A nanobody against a DUF4224 domain-containing protein, one variant at a time

The target is a DUF4224 domain-containing protein from Xanthomonadales, and this sequence may be one domain of it: MSIALTREEIADLTRCKLKAGQCAFLRKNGIRHYVDAHGWPVVTRAAVEGDHDQAQAPMRWKSNKAA
The binder is a nanobody, and the first working design is: QVQLQESGGGLVQAGGSLRLSCAASGSDVRILYMGWYRQAPGKEREFVAGILLRTSTSYADSVKGRFTISRDNAKNTVYLQMNSLKPEDTAVYYCAVRVLFLDPSISPRDRMKNYWGQGTQVTVSS

In silico complex, binder last:
Amino acid sequence: MSIALTREEIADLTRCKLKAGQCAFLRKNGIRHYVDAHGWPVVTRAAVEGDHDQAQAPMRWKSNKAA
Amino acid sequence: QVQLQESGGGLVQAGGSLRLSCAASGSDVRILYMGWYRQAPGKEREFVAGILLRTSTSYADSVKGRFTISRDNAKNTVYLQMNSLKPEDTAVYYCAVRVLFLDPSISPRDRMKNYWGQGTQVTVSS
Repeated sequence: MSIALTREEIADLTRCKLKAGQCAFLRKNGIRHYVDAHGWPVVTRAAVEGDHDQAQAPMRWKSNKAA
Repeated sequence: QVQLQESGGGLVQAGGSLRLSCAASGSDVRILYMGWYRQAPGKEREFVAGILLRTSTSYADSVKGRFTISRDNAKNTVYLQMNSLKPEDTAVYYCAVRVLFLDPSISPRDRMKNYWGQGTQVTVSS
């Protein structure tokens, strides 16, 4: 399993097929990403899932209502 | 906000099957992750299966080959097909969902939130 999302997964996340729209969506929504040499966004799985290995949220998620 | 509705739990004999469902509802959300966790009496809640976006699935070792997670994107519903059930699968099963809020009035740093369902009991008798 790759550390980064696939092109298809990024298109699914952003509902955009082209790099400009994808990057605009990621910036607008505060989603951590990098831009490769050809202008395509690179998004780690951790940026979307939360850090399963280091953060508590995905493994010990709390109800927002309880906070 | 987001509401989760779980269903499909119940009593089943060992070797049997159940299918759990969890429907996520809310306006202006993008579902990032849906998964299932379980908690048996006296034990900590443990991961069972998850699906990231549309296709990236993962499973706990104890359920691989027996359980299948799937997602209906049109309904924002996740399913857990549980086959070859064993008494040790007895637990309360919780749906967990991570969403991205698309509402522009929410600060970008606050747009990702996690939600838990209320839980559904699965009991596997010998």
All structures and binding outcomes here are computed judgments of interface quality, and no experiment stands behind them.

The first variant is Tyr33Arg + Met112Gln. Tyr33, in the binder's first loop (CDR1), packs against the target's Trp61, and Met112, in the third loop (CDR3), packs against the target's Ile31. This double mutant is predicted to bind the target more avidly than the working design, so it becomes the new working design. In the model, Arg33 now lies against the target's Glu49, and Gln112 hydrogen-bonds to the backbone of Ala47. A likely reason is that a positive side chain suits acidic Glu49, though the two replacements are not separated.

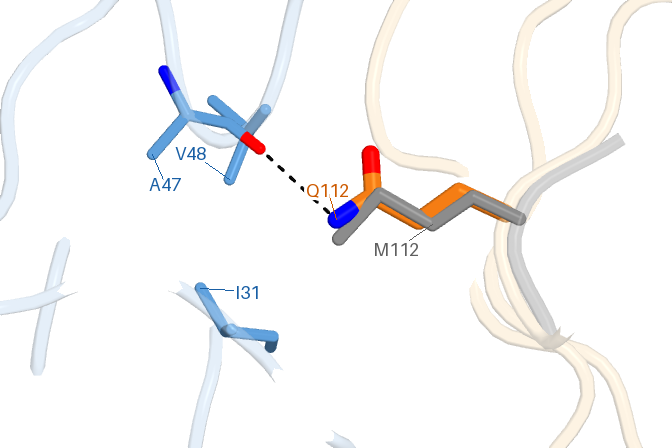
Met112Gln near the target's Ile31, Ala47 and Val48, with the old side chain in gray, the new one in orange and the target's residues in blue. Only one of the repeated predictions is pictured each time, with dashes for its possible hydrogen bonds; some don't hold up in repeat predictions, and the text doesn't count them.

The next variant is Arg30Ile + Leu52Phe + Ser56Arg + Leu102Gly. Arg30 (CDR1) hydrogen-bonds to the backbone of the target's Leu13 and packs on Phe25, despite sitting near the like-charged Arg15. Leu52, in the second loop (CDR2), packs on Arg45, Val48 and Glu49; Ser56 (CDR2) hydrogen-bonds to Arg45; Leu102 (CDR3) packs on Phe25. With these four in place, the target is predicted to be engaged far worse than by the working design, which stays. Arg56 does gain a salt bridge with Glu9, but Ile30 loses the bond to Leu13, Gly102 hardly meets the target, and the binder shifts. Glycine has no side chain to offer Phe25, which may be part of the cost.

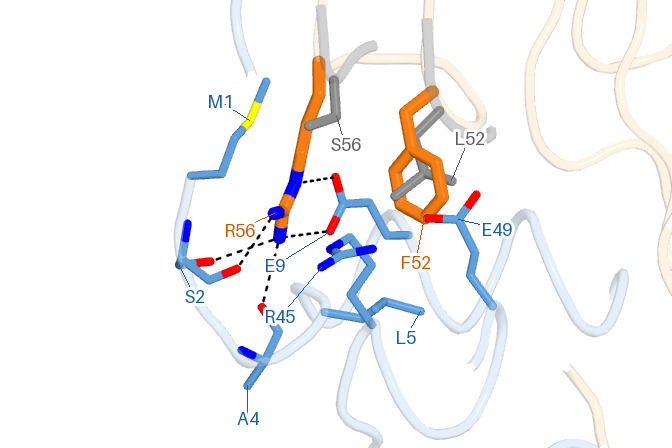
Leu52Phe and Ser56Arg near the target's Glu9, Arg45 and Glu49.

Now take Arg54Lys + Arg98Asn. Arg54 (CDR2) forms a salt bridge with the target's Glu8, while Arg98 (CDR3) hydrogen-bonds to the backbone of Val48 and packs on Glu49. With the working design as the baseline, this pair is predicted to lower affinity for the target by a large margin, and it is not carried forward. Lys54 keeps the salt bridge with Glu8, but Asn98 only grazes Val48 and Trp61, and the pose moves. Asparagine is shorter and uncharged, so it probably serves poorly beside Glu49.

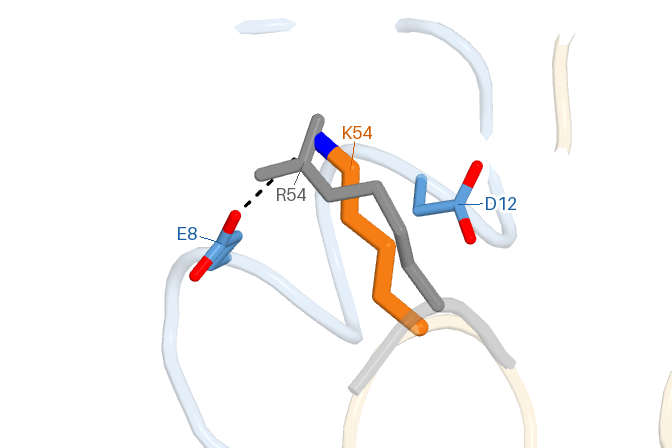
Arg54Lys near the target's Glu8 and Asp12.

The following variant is Leu32Tyr + Leu52Ile + Arg54Gln + Arg98His. Leu32 (CDR1) packs on the target's Val48; Leu52, Arg54 and Arg98 make the contacts already described. Set against the working design, the variant is expected to bind far more weakly, and the working design stands. The modelled complex is too uncertain for its new contacts to be read, so the cause stays open. Gln54 does give up the charge that paired with Glu8, which may contribute.

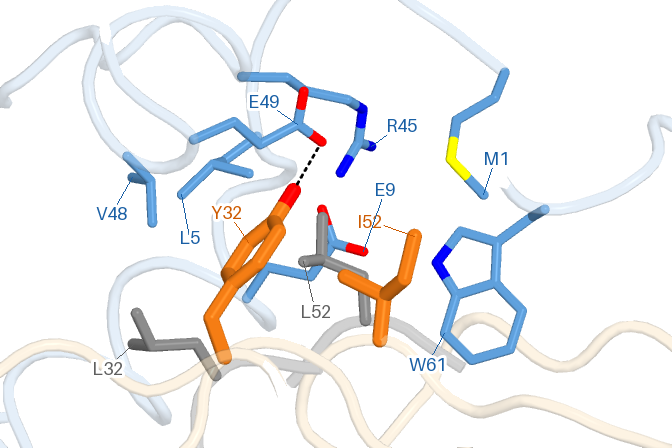
Leu32Tyr and Leu52Ile near the target's Arg45, Val48 and Glu49.

Arg30Asn + Leu32Tyr changes two CDR1 residues: Arg30, which holds the backbone of the target's Leu13 and packs on Arg15 and Phe25, and Leu32, which packs on Val48. The double mutant is predicted to bind the target far less avidly than the working design, which is kept. Again the model gives no trustworthy placement, so the contacts cannot explain the loss. Asparagine is much shorter than arginine and may simply not reach as far.

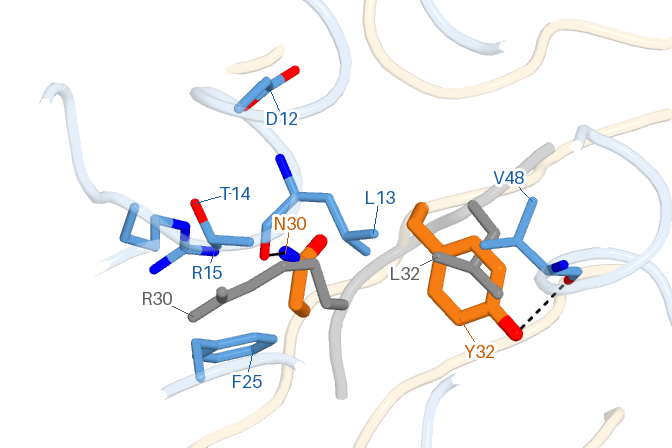
Arg30Asn and Leu32Tyr near the target's Leu13, Arg15, Phe25 and Val48.

Next comes Thr55Lys + Ser56Thr + Phe101Leu + Pro104Asp. In CDR2, Thr55 only brushes the target's Glu9 and Ser56 hydrogen-bonds to Arg45; in CDR3, Phe101 lightly touches Asn29 and Pro104 has no steady contact. With all four in place, the target is predicted to be engaged better than by the working design, and this variant takes over that role. Lys55 forms a salt bridge with Glu8, Asp104 forms one with Lys28, and Thr56 hydrogen-bonds to Glu9. Leu101 touches no more than Phe101 did, and Leu52 loses its packing on Val48. Two new pairs of opposite charge probably help, but no single replacement can claim the gain.

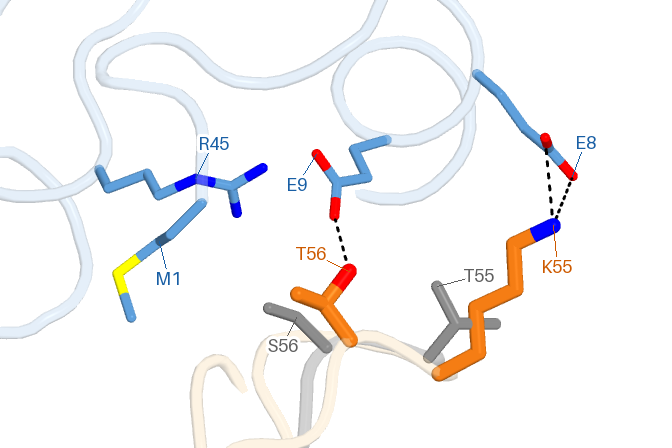
Thr55Lys and Ser56Thr near the target's Glu8, Glu9 and Arg45.

Leu100Tyr + Arg111Tyr alters two CDR3 residues. Leu100 packs on the target's Phe25, Asn29 and Ile31, and Arg111 hydrogen-bonds to Asn29 and to the backbone of Lys28. With the working design as the baseline, the pair is predicted to lower affinity sharply, and it is dropped. No reliable pose comes with it. Tyrosine is bulkier and more polar than leucine, which may suit the greasy surface near Phe25 less well.

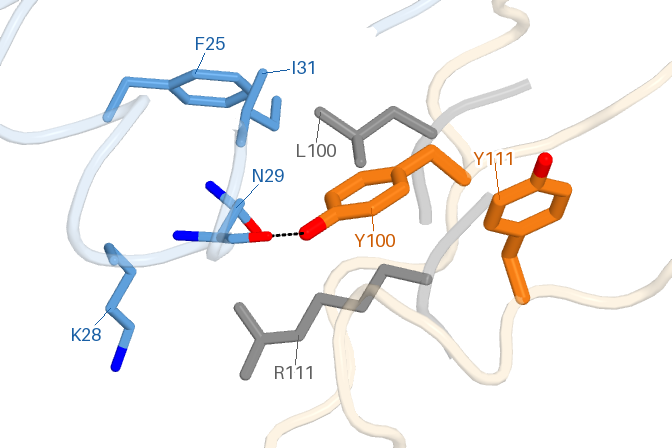
Leu100Tyr and Arg111Tyr near the target's Phe25, Lys28, Asn29 and Ile31.

The variant Leu52Asp + Leu100Glu puts acids at two leucine positions. Leu52 now packs on the target's Arg45 and Glu49, and Leu100 on Phe25, Asn29 and Ile31. Between this variant and the working design, the variant is expected to be much the weaker binder, so nothing changes hands. The pose is not dependable enough to show contacts. Charge is a likely problem: Asp52 would sit near acidic Glu49, and Glu100 near nonpolar Phe25 and Ile31.

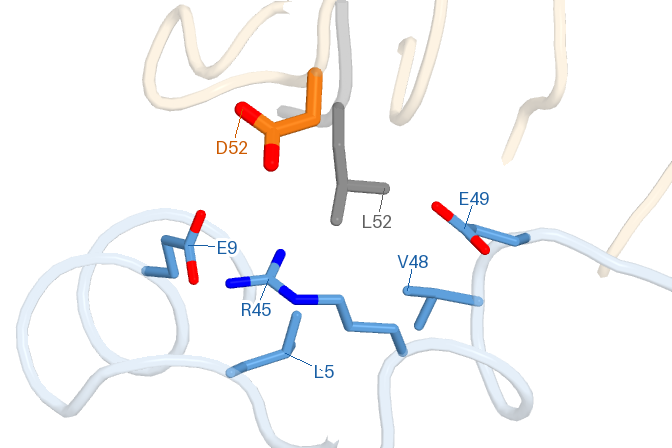
Leu52Asp, laid onto the earlier design's pose, near the target's Arg45, Val48 and Glu49.

In Arg30Glu + Arg111Asn, the residues replaced are Arg30, on the target's Leu13, Arg15 and Phe25, and Arg111, on Lys28 and Asn29. The double mutant is predicted to bind far less avidly than the working design, which remains. Glu30 turns the like-charge contact with Arg15 into a salt bridge, and Asn111 hydrogen-bonds to the backbone of Asn29. Even so, the contacts with Leu13, Phe25 and Lys28 are gone and the pose shifts; one good charge pair apparently does not repay them.

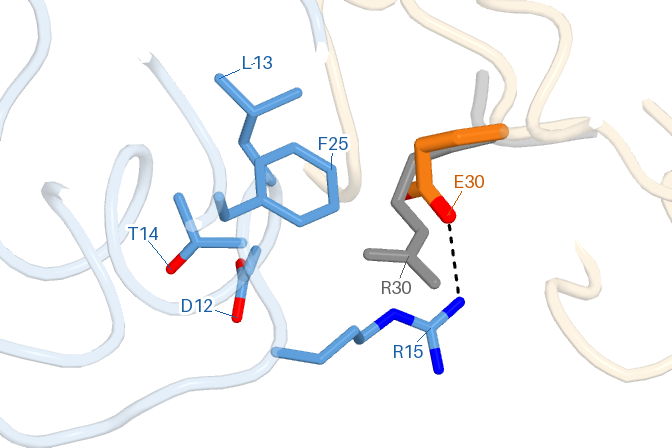
Arg30Glu near the target's Leu13, Arg15 and Phe25.

Arg33Gln + Tyr115Arg comes next. Arg33 packs on the target's Glu49 and hydrogen-bonds to its backbone, while Tyr115 (CDR3) just grazes Trp61. With both in place, the target is predicted to be engaged much worse than by the working design, which holds. Gln33 packs on Glu49 and Trp61 but loses the backbone bond, and Arg115 finds no steady partner. Losing the positive charge beside Glu49 is a plausible part of the cost.

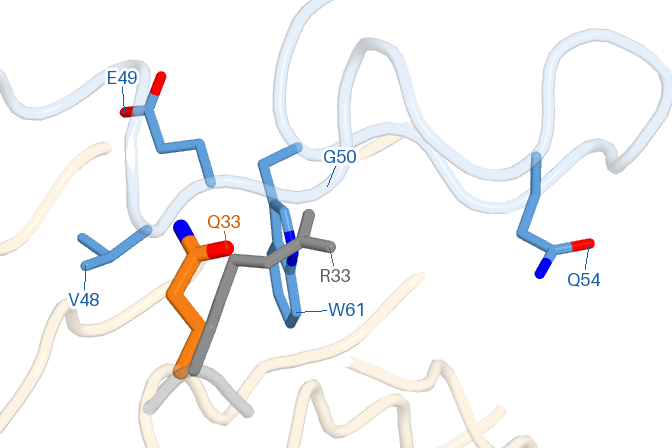
Arg33Gln near the target's Val48, Glu49 and Trp61.

Leu102Val + Tyr115Phe is a milder change in CDR3. Leu102 packs on the target's Phe25, and Tyr115 grazes Trp61. With the working design as the baseline, the pair is predicted to lower affinity, by a clear but not drastic amount, and it is set aside. Val102 reaches only the edge of Asn29, and Phe115 has no steady contact, although Arg111 gains packing on Asn29. Valine is smaller than leucine, which may be why Phe25 is left uncovered.

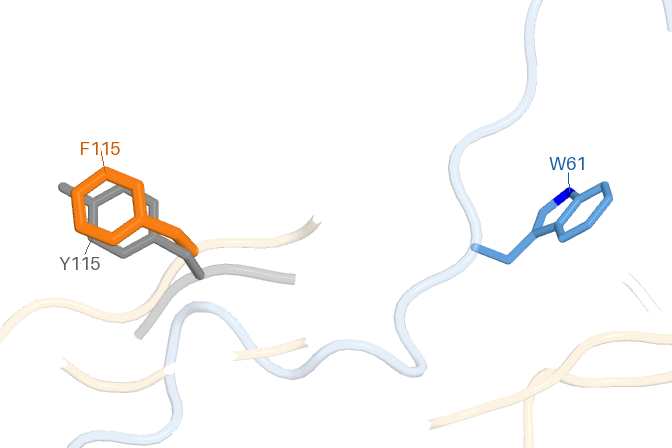
Tyr115Phe near the target's Trp61.

Leu32Tyr + Lys113Leu pairs Leu32, which packs on the target's Val48, with Lys113 (CDR3), which has no steady contact. Compared with the working design, the variant is expected to bind far more weakly and goes no further. Tyr32 actually gains contacts, packing on Leu13 and Val48 and hydrogen-bonding to the Val48 backbone, while Leu113 touches nothing steadily. Yet Arg33 and Gln112 lose their backbone bonds to Glu49 and Ala47, perhaps because the larger ring disturbs its surroundings.

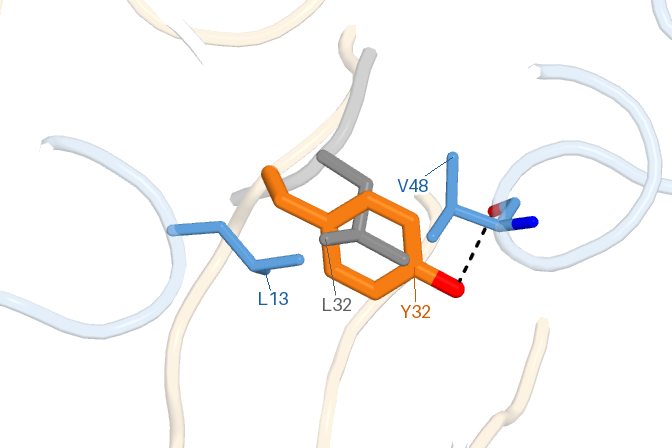
Leu32Tyr near the target's Leu13 and Val48.

Arg30Lys + Arg33Gly + Pro108Arg + Arg111Pro touches four contact positions. Arg30 holds the target's Leu13 and Phe25, Arg33 holds Glu49, Pro108 (CDR3) packs on Asn29, and Arg111 bonds to Lys28 and Asn29. This variant is predicted to bind far less avidly than the working design, which stays in place. Its pose cannot be trusted, so contacts give no account. Gly33 and Pro111 do remove two side chains able to hydrogen-bond, a probable handicap.

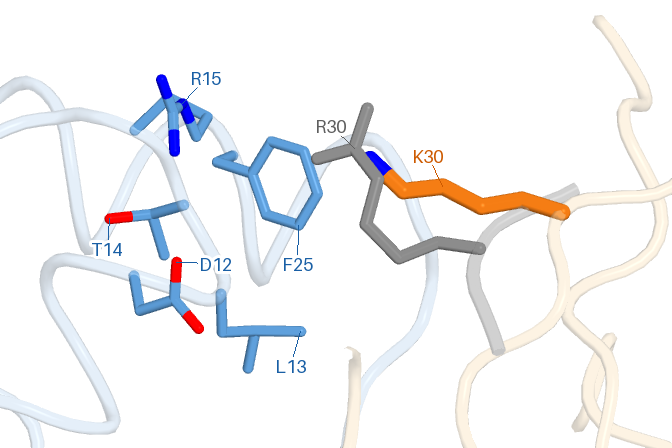
Arg30Lys near the target's Leu13, Arg15 and Phe25.

The variant Leu52Gln + Ser58Leu + Arg98Lys + Asn114Ser spans two loops. Leu52 packs on the target's Arg45 and Glu49, Ser58 (CDR2) brushes Met1, Arg98 bonds to the Val48 backbone and packs on Glu49 and Gly50, and Asn114 (CDR3) has no steady contact. With these in place, the target is predicted to be engaged far worse than by the working design, which is retained. Gln52 hydrogen-bonds to Arg45 and Glu49, and Lys98 to the backbones of Val48 and Gly50, but the pose shifts and Thr56 loses Glu9. New polar contacts seemingly do not replace what is lost.

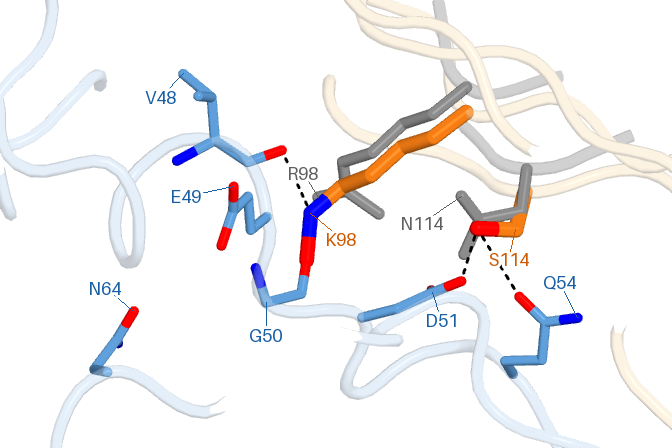
Arg98Lys and Asn114Ser near the target's Val48, Glu49, Gly50 and Gln54.

In Arg30Gln + Leu52Asn, Arg30 begins on the target's Leu13, Arg15 and Phe25, and Leu52 on Arg45 and Glu49. With the working design as the baseline, the pair is predicted to lower affinity greatly, and it is not adopted. Gln30 keeps the bond to the Leu13 backbone and adds one to Asp12, but no longer packs on Phe25. Asn52 makes only glancing contacts, and the pose shifts. Asparagine is smaller and more polar than leucine, which probably weakens packing here.

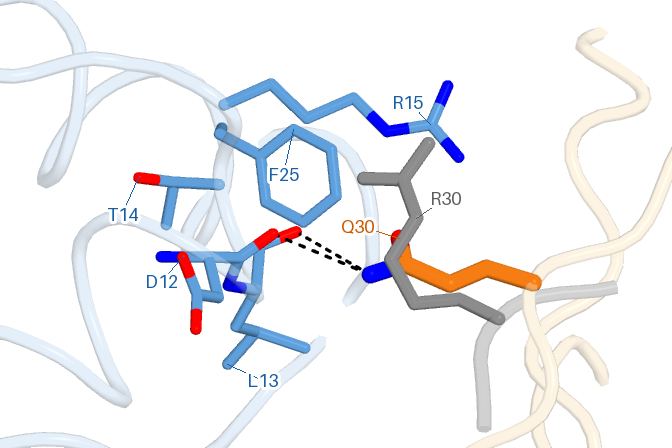
Arg30Gln near the target's Asp12, Leu13 and Phe25.

Arg33Ser + Arg54Leu + Pro108Ile + Gln112Gly replaces Arg33, on the target's Glu49; Arg54, now packed on Asp12; Pro108, on Asn29; and Gln112, bonded to the Ala47 backbone. Weighed against the working design, the variant is expected to bind far more weakly, and the working design is unchanged. Ser33 barely reaches Met59, Leu54 still packs on Asp12, Ile108 moves to Gly30, and Gly112 has no steady contact. Two positive charges disappear from an acidic neighborhood, which likely hurts.

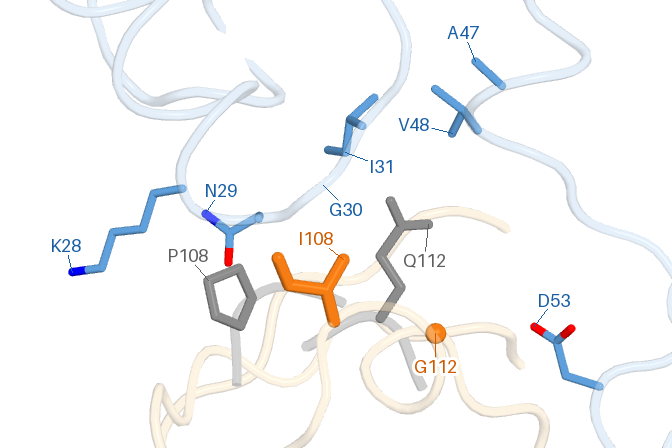
Pro108Ile and Gln112Gly near the target's Asn29, Gly30, Ala47 and Val48.

The overall best is therefore the variant that brought in Lys55, Thr56, Leu101 and Asp104 on top of Arg33 and Gln112. It is predicted to bind far better than the starting nanobody, with moderate confidence in its interface: QVQLQESGGGLVQAGGSLRLSCAASGSDVRILRMGWYRQAPGKEREFVAGILLRKTTSYADSVKGRFTISRDNAKNTVYLQMNSLKPEDTAVYYCAVRVLLLDDSISPRDRQKNYWGQGTQVTVSS

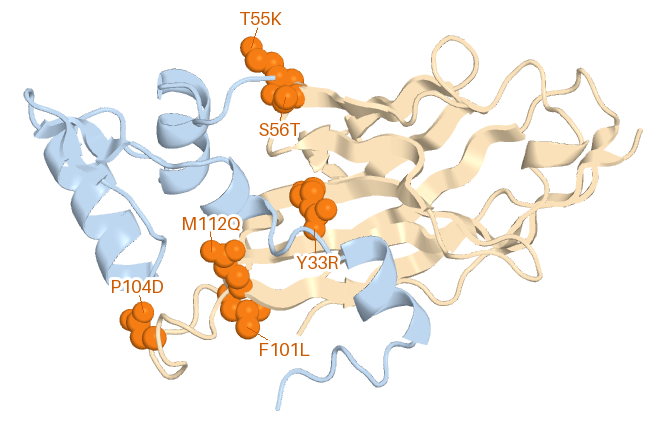
The whole final complex, with the target in pale blue, the binder in pale orange and the side chains that differ from the start as orange spheres.

What does this target want from a binder? The predictions favor positive side chains facing its acidic residues: Arg33 and Arg98 by Glu49, Lys55 by Glu8, and Arg54 by Asp12. They also favor an acid at 104, facing Lys28. Arginine is the safest choice at 30 and 111, where it reaches the backbones of Leu13 and Lys28; every replacement tried there came in a variant that fared far worse, even Lys30 and the salt-bridging Glu30. Leucine is favored at 32, 52, 100 and 102, against Val48, Arg45 with Glu49, and Phe25. Polar or acidic residues at 52 are best avoided, and even Phe52 and Ile52 appeared only in losing company. Tyr32 failed in three different combinations, once beside a replacement with no steady contact, so it is the most suspect single change. Small polar side chains serve at 56 and 112, where Thr56 meets Glu9 and Gln112 meets the Ala47 backbone, while Gly112 loses that contact. Since every variant carried at least two replacements, these are leanings rather than proven rules for each position.